# Fitting a nanobody to a DUF4365 domain

One glutamine stands out at this site, sitting on a target helix where two of the nanobody's loops meet. The target is a DUF4365 domain-containing protein from Cyanophyceae, possibly just one domain of it. Nothing here was measured: every structure and outcome is a computed prediction.

Target sequence: MENKSCFHWIVRNNFDDADFWLVNKGSLKDLGNPVKQFQPYYTGLKCPVLILPEYGYYLCVYFQQIGVWRKYAIGATNYQSLRITDIRRIFNELSQQHSMQYNGGINVKITY

Starting nanobody (VHH): QVQLQESGGGLVQAGDSLRLSCAASGRSISPYTMGWFRQAPGKEREFVAGISPIFGGTHYADFVKGRFTISRDNVKNTVYLQMNSLKPEDTAVYYCAARGSLLIATSEGDYDYWGQGTQVTVSS

Here is the predicted structure of the unmutated complex.
């Protein structure tokens, strides 16, 4: 039985103890970008044990670049947002996919 | 909307290799989980292989046993299935599918977009 803390991401707003934060308001090109400065209204992320925060940051840069957040953007063309429930959904899926790869014998530790 | 078009099927002999391609249009596949399914005559459509957009994550049905490799090229917006050591029981229509989740699923009901299929026939 796997330990959920090994793969589980903590996702909260007003999360000053997070490893980094996601931009959740603005233009589509900025939504989901990770930042290293706390703001109460940004969604904070704490990485699971098996992912170093620096690599988790880069993974979120990658998510934004490949367009993971596009279908979750809501609002007007010039001002959009991401709901924390959709951010949680994505990181829950990430946790599950990470666990599947790890348990399947494929090494998914990110060693950038 | 993602439109998927498979190609590369054909008639081959047991032991041969084939490479299937799935060209996507309408939208980029880069955030999508992609899968290959197959359906032999008189049988239900079954999962073959899947590839997630993250971690280089792949998953294969047990019957693959290292013979097939799924890959993706987000620049060409294309997914591939390299099939080696083909057997007559691999004869089927092969379908490409896309899923709007990071998770690879093995049930056809979890995939949102489908191609029309390409026939692979392996003679003994």

Numbering runs sequentially along each chain, without an antibody scheme. That glutamine is target Gln97, touched by the binder's CDR2 and CDR3 near the greasy target residues Phe63 and Leu94. CDR1 lies against target Ile66, Gly67 and Val68. Every edit is made to the binder, starting from the incumbent, the best design so far.

## 1. What happens with proline 31 to isoleucine and glycine 57 to isoleucine?

Predicted affinity decreases sharply. Pro31 in CDR1 rests on target Gly67 and Val68, while Gly57 in CDR2 grazes target Gln97 and Gln101. The variant has no reliable pose. Proline and glycine both shape backbones, so either loop may be disturbed.

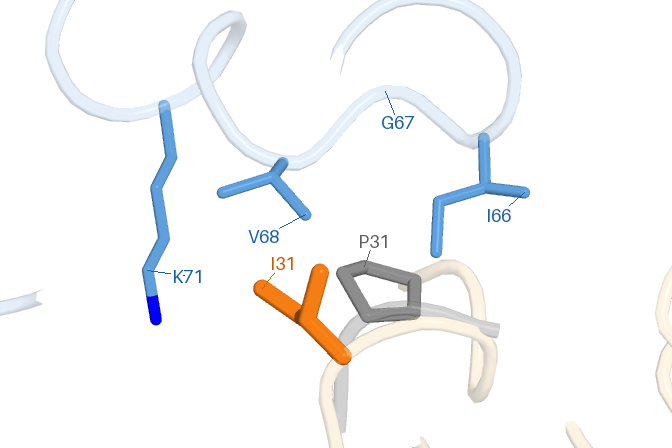
Proline 31 to isoleucine beside target Ile66, Gly67 and Val68, with the old side chain gray, the new one orange and the target's residues blue. Only one of the repeated predictions is pictured each time, with dashes for its possible hydrogen bonds; some don't hold up in repeat predictions, and the text doesn't count them.

## 2. What about glycine 57 to arginine and leucine 102 to phenylalanine?

The pair is expected to hurt. Leu102 in CDR3 nestles against target Phe63, Glu93 and Leu94, and its backbone hydrogen-bonds to Glu93. The variant cannot be placed confidently; a ring may crowd that spot, or arginine may be too bulky at 57.

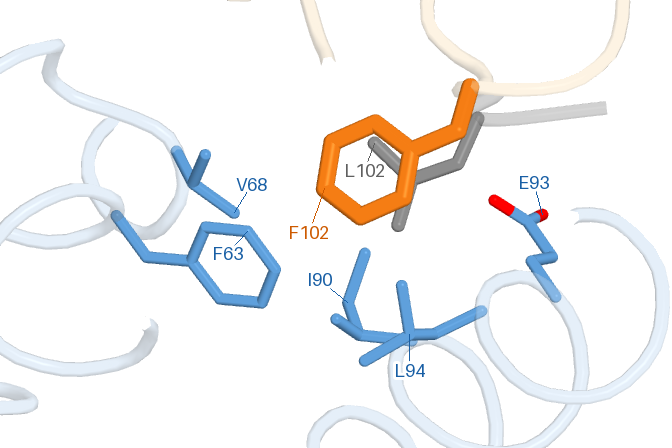
Leucine 102 to phenylalanine among target Phe63, Glu93 and Leu94.

## 3. How do phenylalanine 55 to asparagine and leucine 102 to serine fare?

The predicted effect is strongly negative, with no dependable pose. Phe55 in CDR2 covers target Leu94 and His98, and Leu102 also touches Leu94. Making both smaller and polar probably removes too much hydrophobic contact.

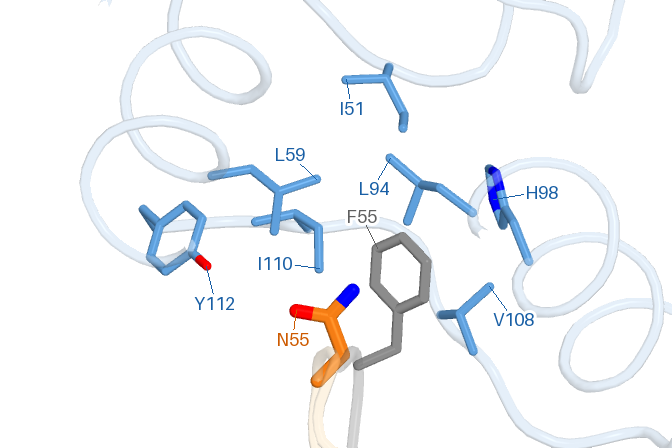
Phenylalanine 55 to asparagine, laid onto the earlier pose, near target Leu94 and His98.

## 4. What follows from serine 30 to aspartate and serine 101 to arginine?

Predicted affinity decreases. In CDR1, Asp30 still touches target Ile66 but loses serine's hydrogen bond to its backbone. In CDR3, Arg101 trades a hydrogen bond with target Glu93 for a salt bridge, yet also approaches the like-charged target Arg89.

Elsewhere, binder Arg99 nears target Lys109, and backbone bonds to target Tyr62 and Lys71 give way to others with Tyr72 and Glu93. Repulsion and rearrangement may outweigh the bridge.

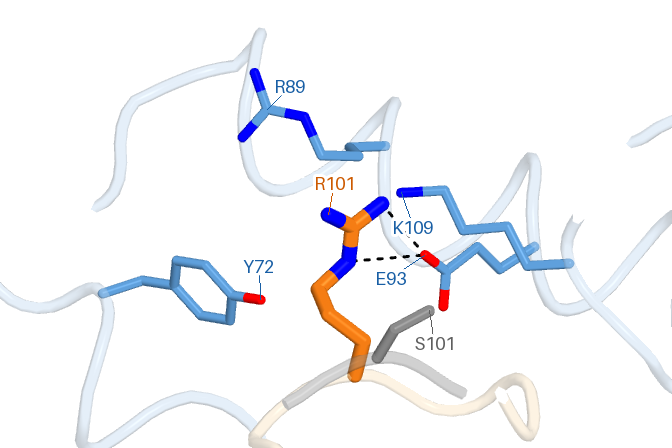
Serine 101 to arginine near target Arg89 and Glu93.

## 5. What do serine 52 to alanine and isoleucine 54 to leucine do?

These CDR2 edits are expected to hurt badly. Ser52 leans on target Gln97, and Ile54 on Phe63, Leu94 and Gln97; afterwards, no pose is trustworthy. Leucine is as greasy as isoleucine but branches farther from the backbone, so shape may matter.

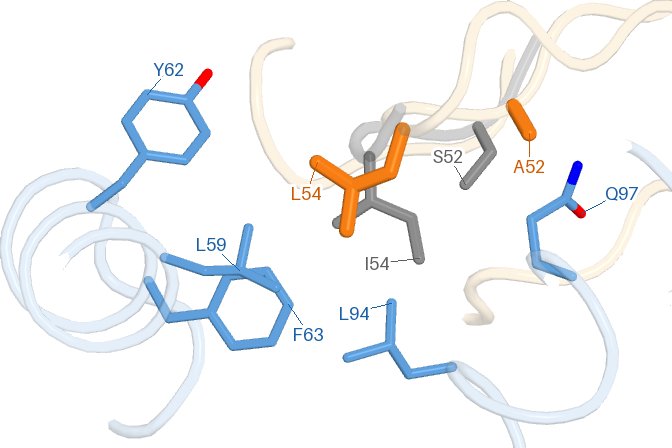
Isoleucine 54 to leucine and serine 52 to alanine near target Phe63, Leu94 and Gln97.

## 6. What comes of glycine 100 to phenylalanine and isoleucine 104 to glutamate?

Predicted affinity increases, and both CDR3 edits are carried forward. Gly100 offered a backbone hydrogen bond to target Lys71; Phe100 instead lies against Val68 and Lys71, whose long hydrocarbon stem can suit a ring.

Ile104 only brushed target Gln97, whereas Glu104 bonds to it through the backbone and packs against it and target Met100. Binder Leu102 loses its packing on Glu93. Either edit could supply the gain.

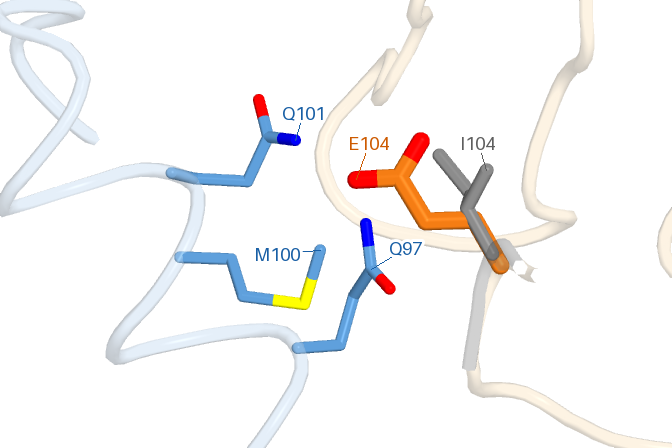
Isoleucine 104 to glutamate beside target Gln97 and Met100.

## 7. What about phenylalanine 100 to arginine and glutamate 104 to aspartate?

The predicted effect is heavily negative, and the pose becomes uncertain. Arginine would put a positive charge where the ring meets target Val68 and Lys71, inviting repulsion. Aspartate keeps glutamate's charge but has less reach toward target Gln97 and Met100.

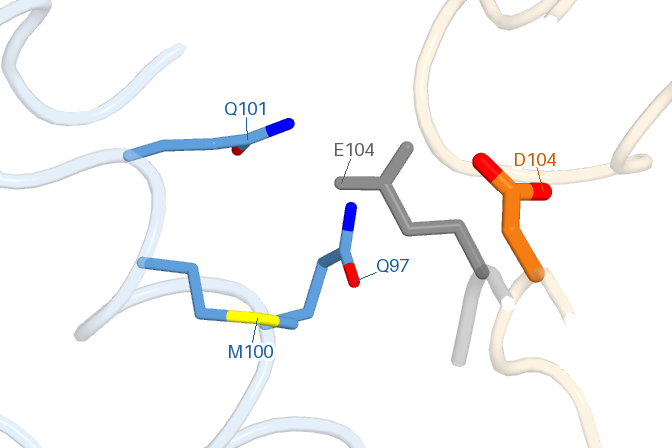
Glutamate 104 to aspartate beside target Gln97 and Met100.

## 8. How do arginine 27 to asparagine and serine 101 to arginine fare?

Predicted affinity decreases steeply. Arg27 in CDR1 touches target Arg70 despite their shared charge, while Asn27 makes no lasting contact. Arg101 again replaces a hydrogen bond to target Glu93 with a salt bridge, and binder Phe100 gains target Tyr72. The contacts look favorable and do not explain the loss.

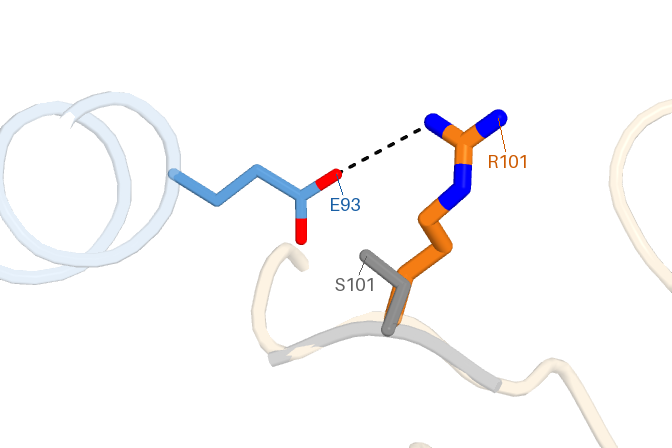
Serine 101 to arginine beside target Glu93.

## 9. What happens with glycine 57 to lysine and phenylalanine 100 to glycine?

Together they are expected to hurt considerably, leaving no credible pose. Glycine removes the ring from target Val68 and Lys71, and lysine adds bulk and charge near Gln97 and Gln101. The starting design docked with Gly100, so the missing ring is probably not the whole story.

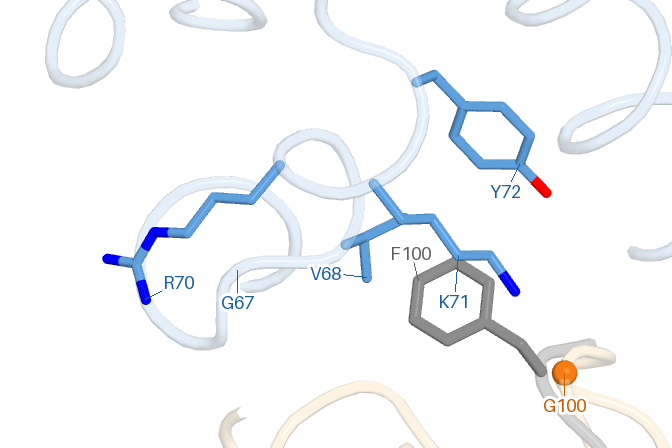
Phenylalanine 100 to glycine near target Val68 and Lys71.

## 10. What follows from phenylalanine 55 to glutamate and phenylalanine 100 to leucine?

The predicted effect is large and negative, with no settled pose. In the incumbent, Phe55 spans target Leu94, Gln97, His98, Gln101 and Val108, a partly greasy surface where burying a charge could be costly. Leucine may also cover target Val68 and Lys71 less well than a ring.

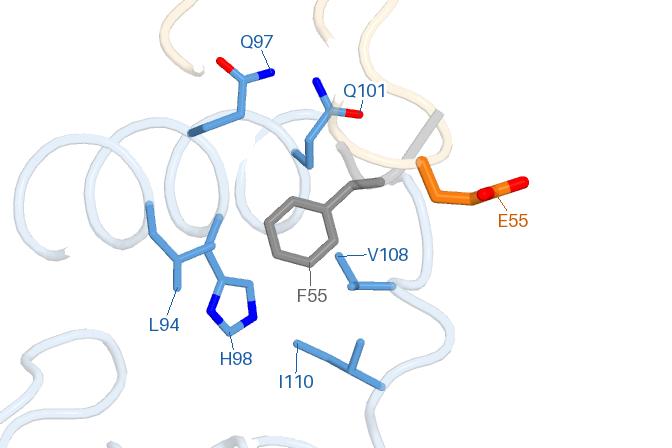
Phenylalanine 55 to glutamate, laid onto the earlier pose, near target Leu94, His98 and Val108.

## 11. What do proline 31 to serine and glycine 57 to threonine do?

Predicted affinity decreases greatly, and docking is unreliable. Pro31 sits against target Ile66, Gly67 and Val68, and serine lacks its rigid, nonpolar ring. Threonine may also restrict the backbone at 57, beside target Gln97 and Gln101.

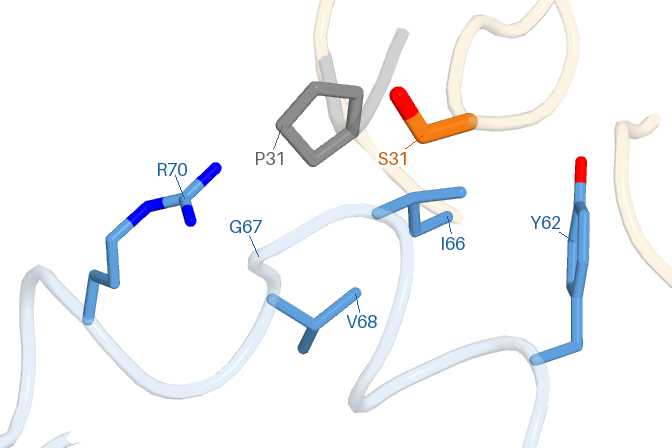
Proline 31 to serine beside target Ile66, Gly67 and Val68.

## 12. What comes of arginine 27 to alanine and leucine 103 to phenylalanine?

This is expected to hurt severely, and no convincing pose emerges. Alanine is too short to replace Arg27 against target Arg70. Leu103 in CDR3 lies along target Glu93, Gln96 and Gln97, where a broad ring may fit poorly.

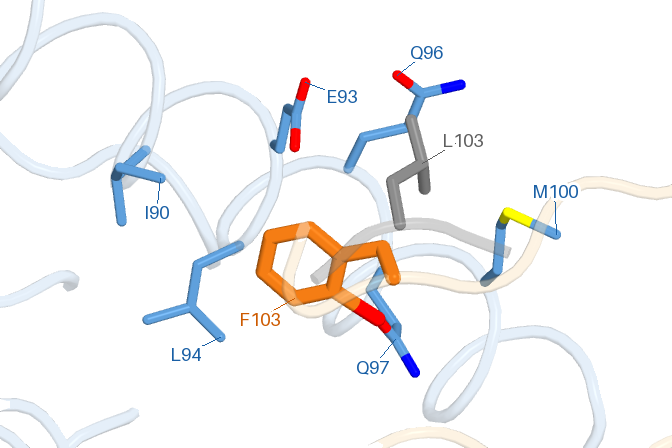
Leucine 103 to phenylalanine along target Glu93, Gln96 and Gln97.

## 13. How do proline 31 to aspartate and glycine 57 to glutamate fare?

The predicted effect is sharply negative, without a secure pose. Aspartate would bring charge to the nonpolar target stretch from Ile66 to Val68, and glutamate a long side chain beside Gln97 and Gln101. Three different replacements of this proline and glycine pair have now fared alike, though their separate effects remain unknown.

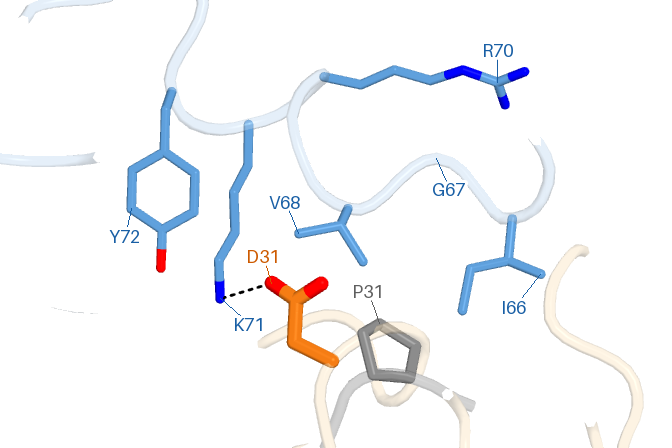
Proline 31 to aspartate near target Ile66, Gly67 and Val68.

## 14. What about arginine 27 to lysine and phenylalanine 55 to serine?

Predicted affinity decreases dramatically, and the pose is unresolved. Lysine keeps the positive charge near target Arg70 but lacks arginine's flat, stackable tip. Serine would leave little to cover target Leu94, His98 and Val108. Either could contribute.

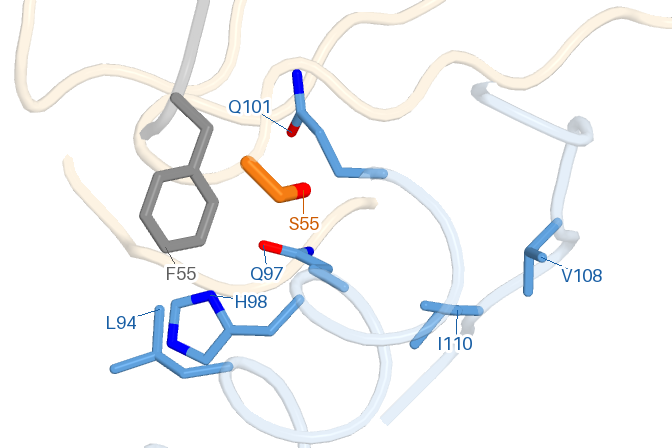
Phenylalanine 55 to serine near target Leu94, His98 and Val108.

## 15. What happens with arginine 27 to tyrosine and serine 52 to alanine?

The edits are expected to hurt. Tyr27 only skims target Arg70 and Lys71, and Ala52 scarcely reaches Gln97, which serine packed against. The binder shifts: CDR2 gains backbone bonds to Gln97 and contact with Tyr62, but binder Ile54, Phe100 and Leu102 lose packing on target Gln97, Val68 and Phe63, respectively. The new bonds apparently cannot compensate.

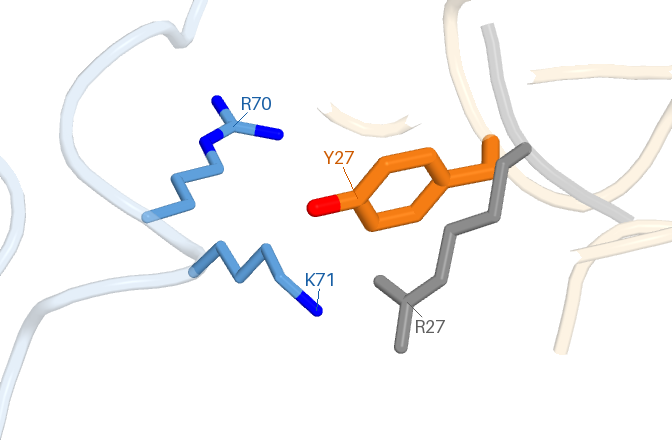
Arginine 27 to tyrosine near target Arg70 and Lys71.

## 16. What do serine 30 to arginine and isoleucine 54 to valine do?

The predicted effect is positive, and both edits join the incumbent. Arg30 rests on target Ile66, as serine did. Val54 keeps target Leu94 and Gln97 and adds Phe63, which Ile54 no longer touched in the incumbent. Valine retains isoleucine's branch near the backbone and may seat more easily, although neither edit is tested alone.

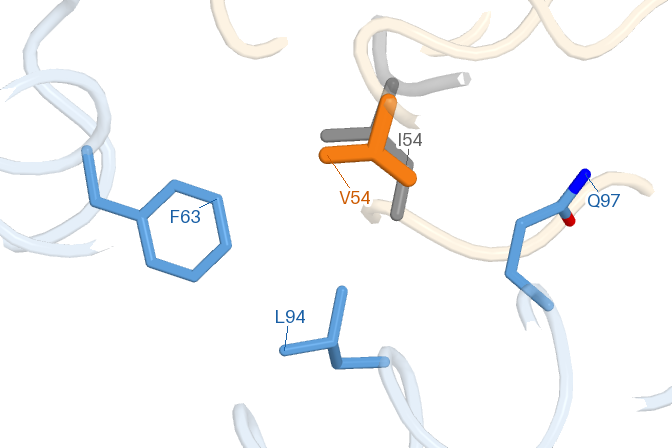
Isoleucine 54 to valine among target Phe63, Leu94 and Gln97.

## 17. What follows from phenylalanine 55 to isoleucine and glutamate 104 to threonine?

These edits are expected to help, and both are kept. Ile55 gives up the ring's packing on target Leu94, Gln97 and His98, but its backbone and that of binder Gly56 now hydrogen-bond to target Gln101.

Thr104 loses glutamate's packing on target Gln97 and Met100, keeps the backbone bond to Gln97 and adds another hydrogen bond there. Glutamine both donates and accepts such bonds, which suits a hydroxyl. The added bonds plausibly outweigh the lost packing.

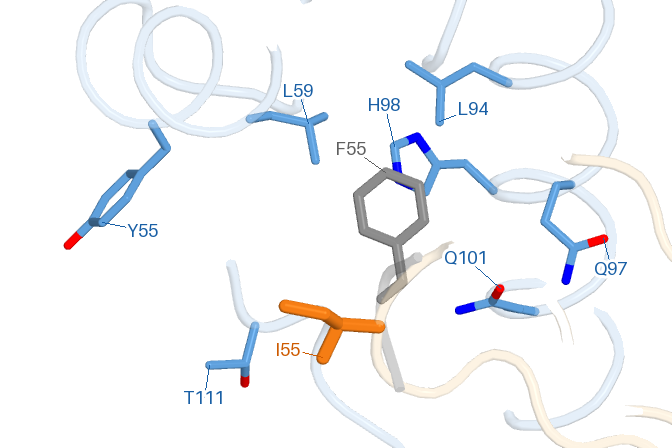
Phenylalanine 55 to isoleucine near target Leu94, His98 and Gln101.

## What does this target want from a binder?

The best design is the one from trial 17: QVQLQESGGGLVQAGDSLRLSCAASGRSIRPYTMGWFRQAPGKEREFVAGISPVIGGTHYADFVKGRFTISRDNVKNTVYLQMNSLKPEDTAVYYCAARFSLLTATSEGDYDYWGQGTQVTVSS

It differs from the start at Arg30, Val54, Ile55, Phe100 and Thr104. Its predicted affinity is far higher, and its modelled interface is confident.

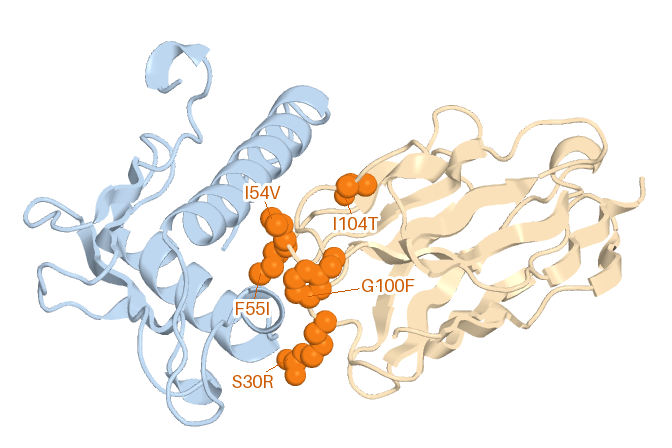
The whole final complex, target pale blue and binder pale orange, with side chains that differ from the start as orange spheres.

Because edits came in pairs, single-position preferences are inferences. In CDR3, the predictions favor an aromatic ring at 100 against target Val68 and Lys71, a small hydroxyl at 101 for Glu93, leucine at 102 against Phe63 and Leu94, leucine at 103 along the helix, and threonine at 104 bonding to Gln97.

In CDR2, they favor Ser52 against target Gln97, Pro53 with its backbone bond to Tyr62, and compact, branched hydrophobic residues at 54 and 55, with the backbone at 55 and 56 reaching Gln101. In CDR1, they favor Arg30 on target Ile66, Pro31 on Gly67 and Val68, and keeping Arg27 despite nearby Arg70.

The predictions argue against replacing binder Pro31 or Gly57, putting polar side chains at 55 or rings at 102 and 103, and reaching for a salt bridge with arginine at 101.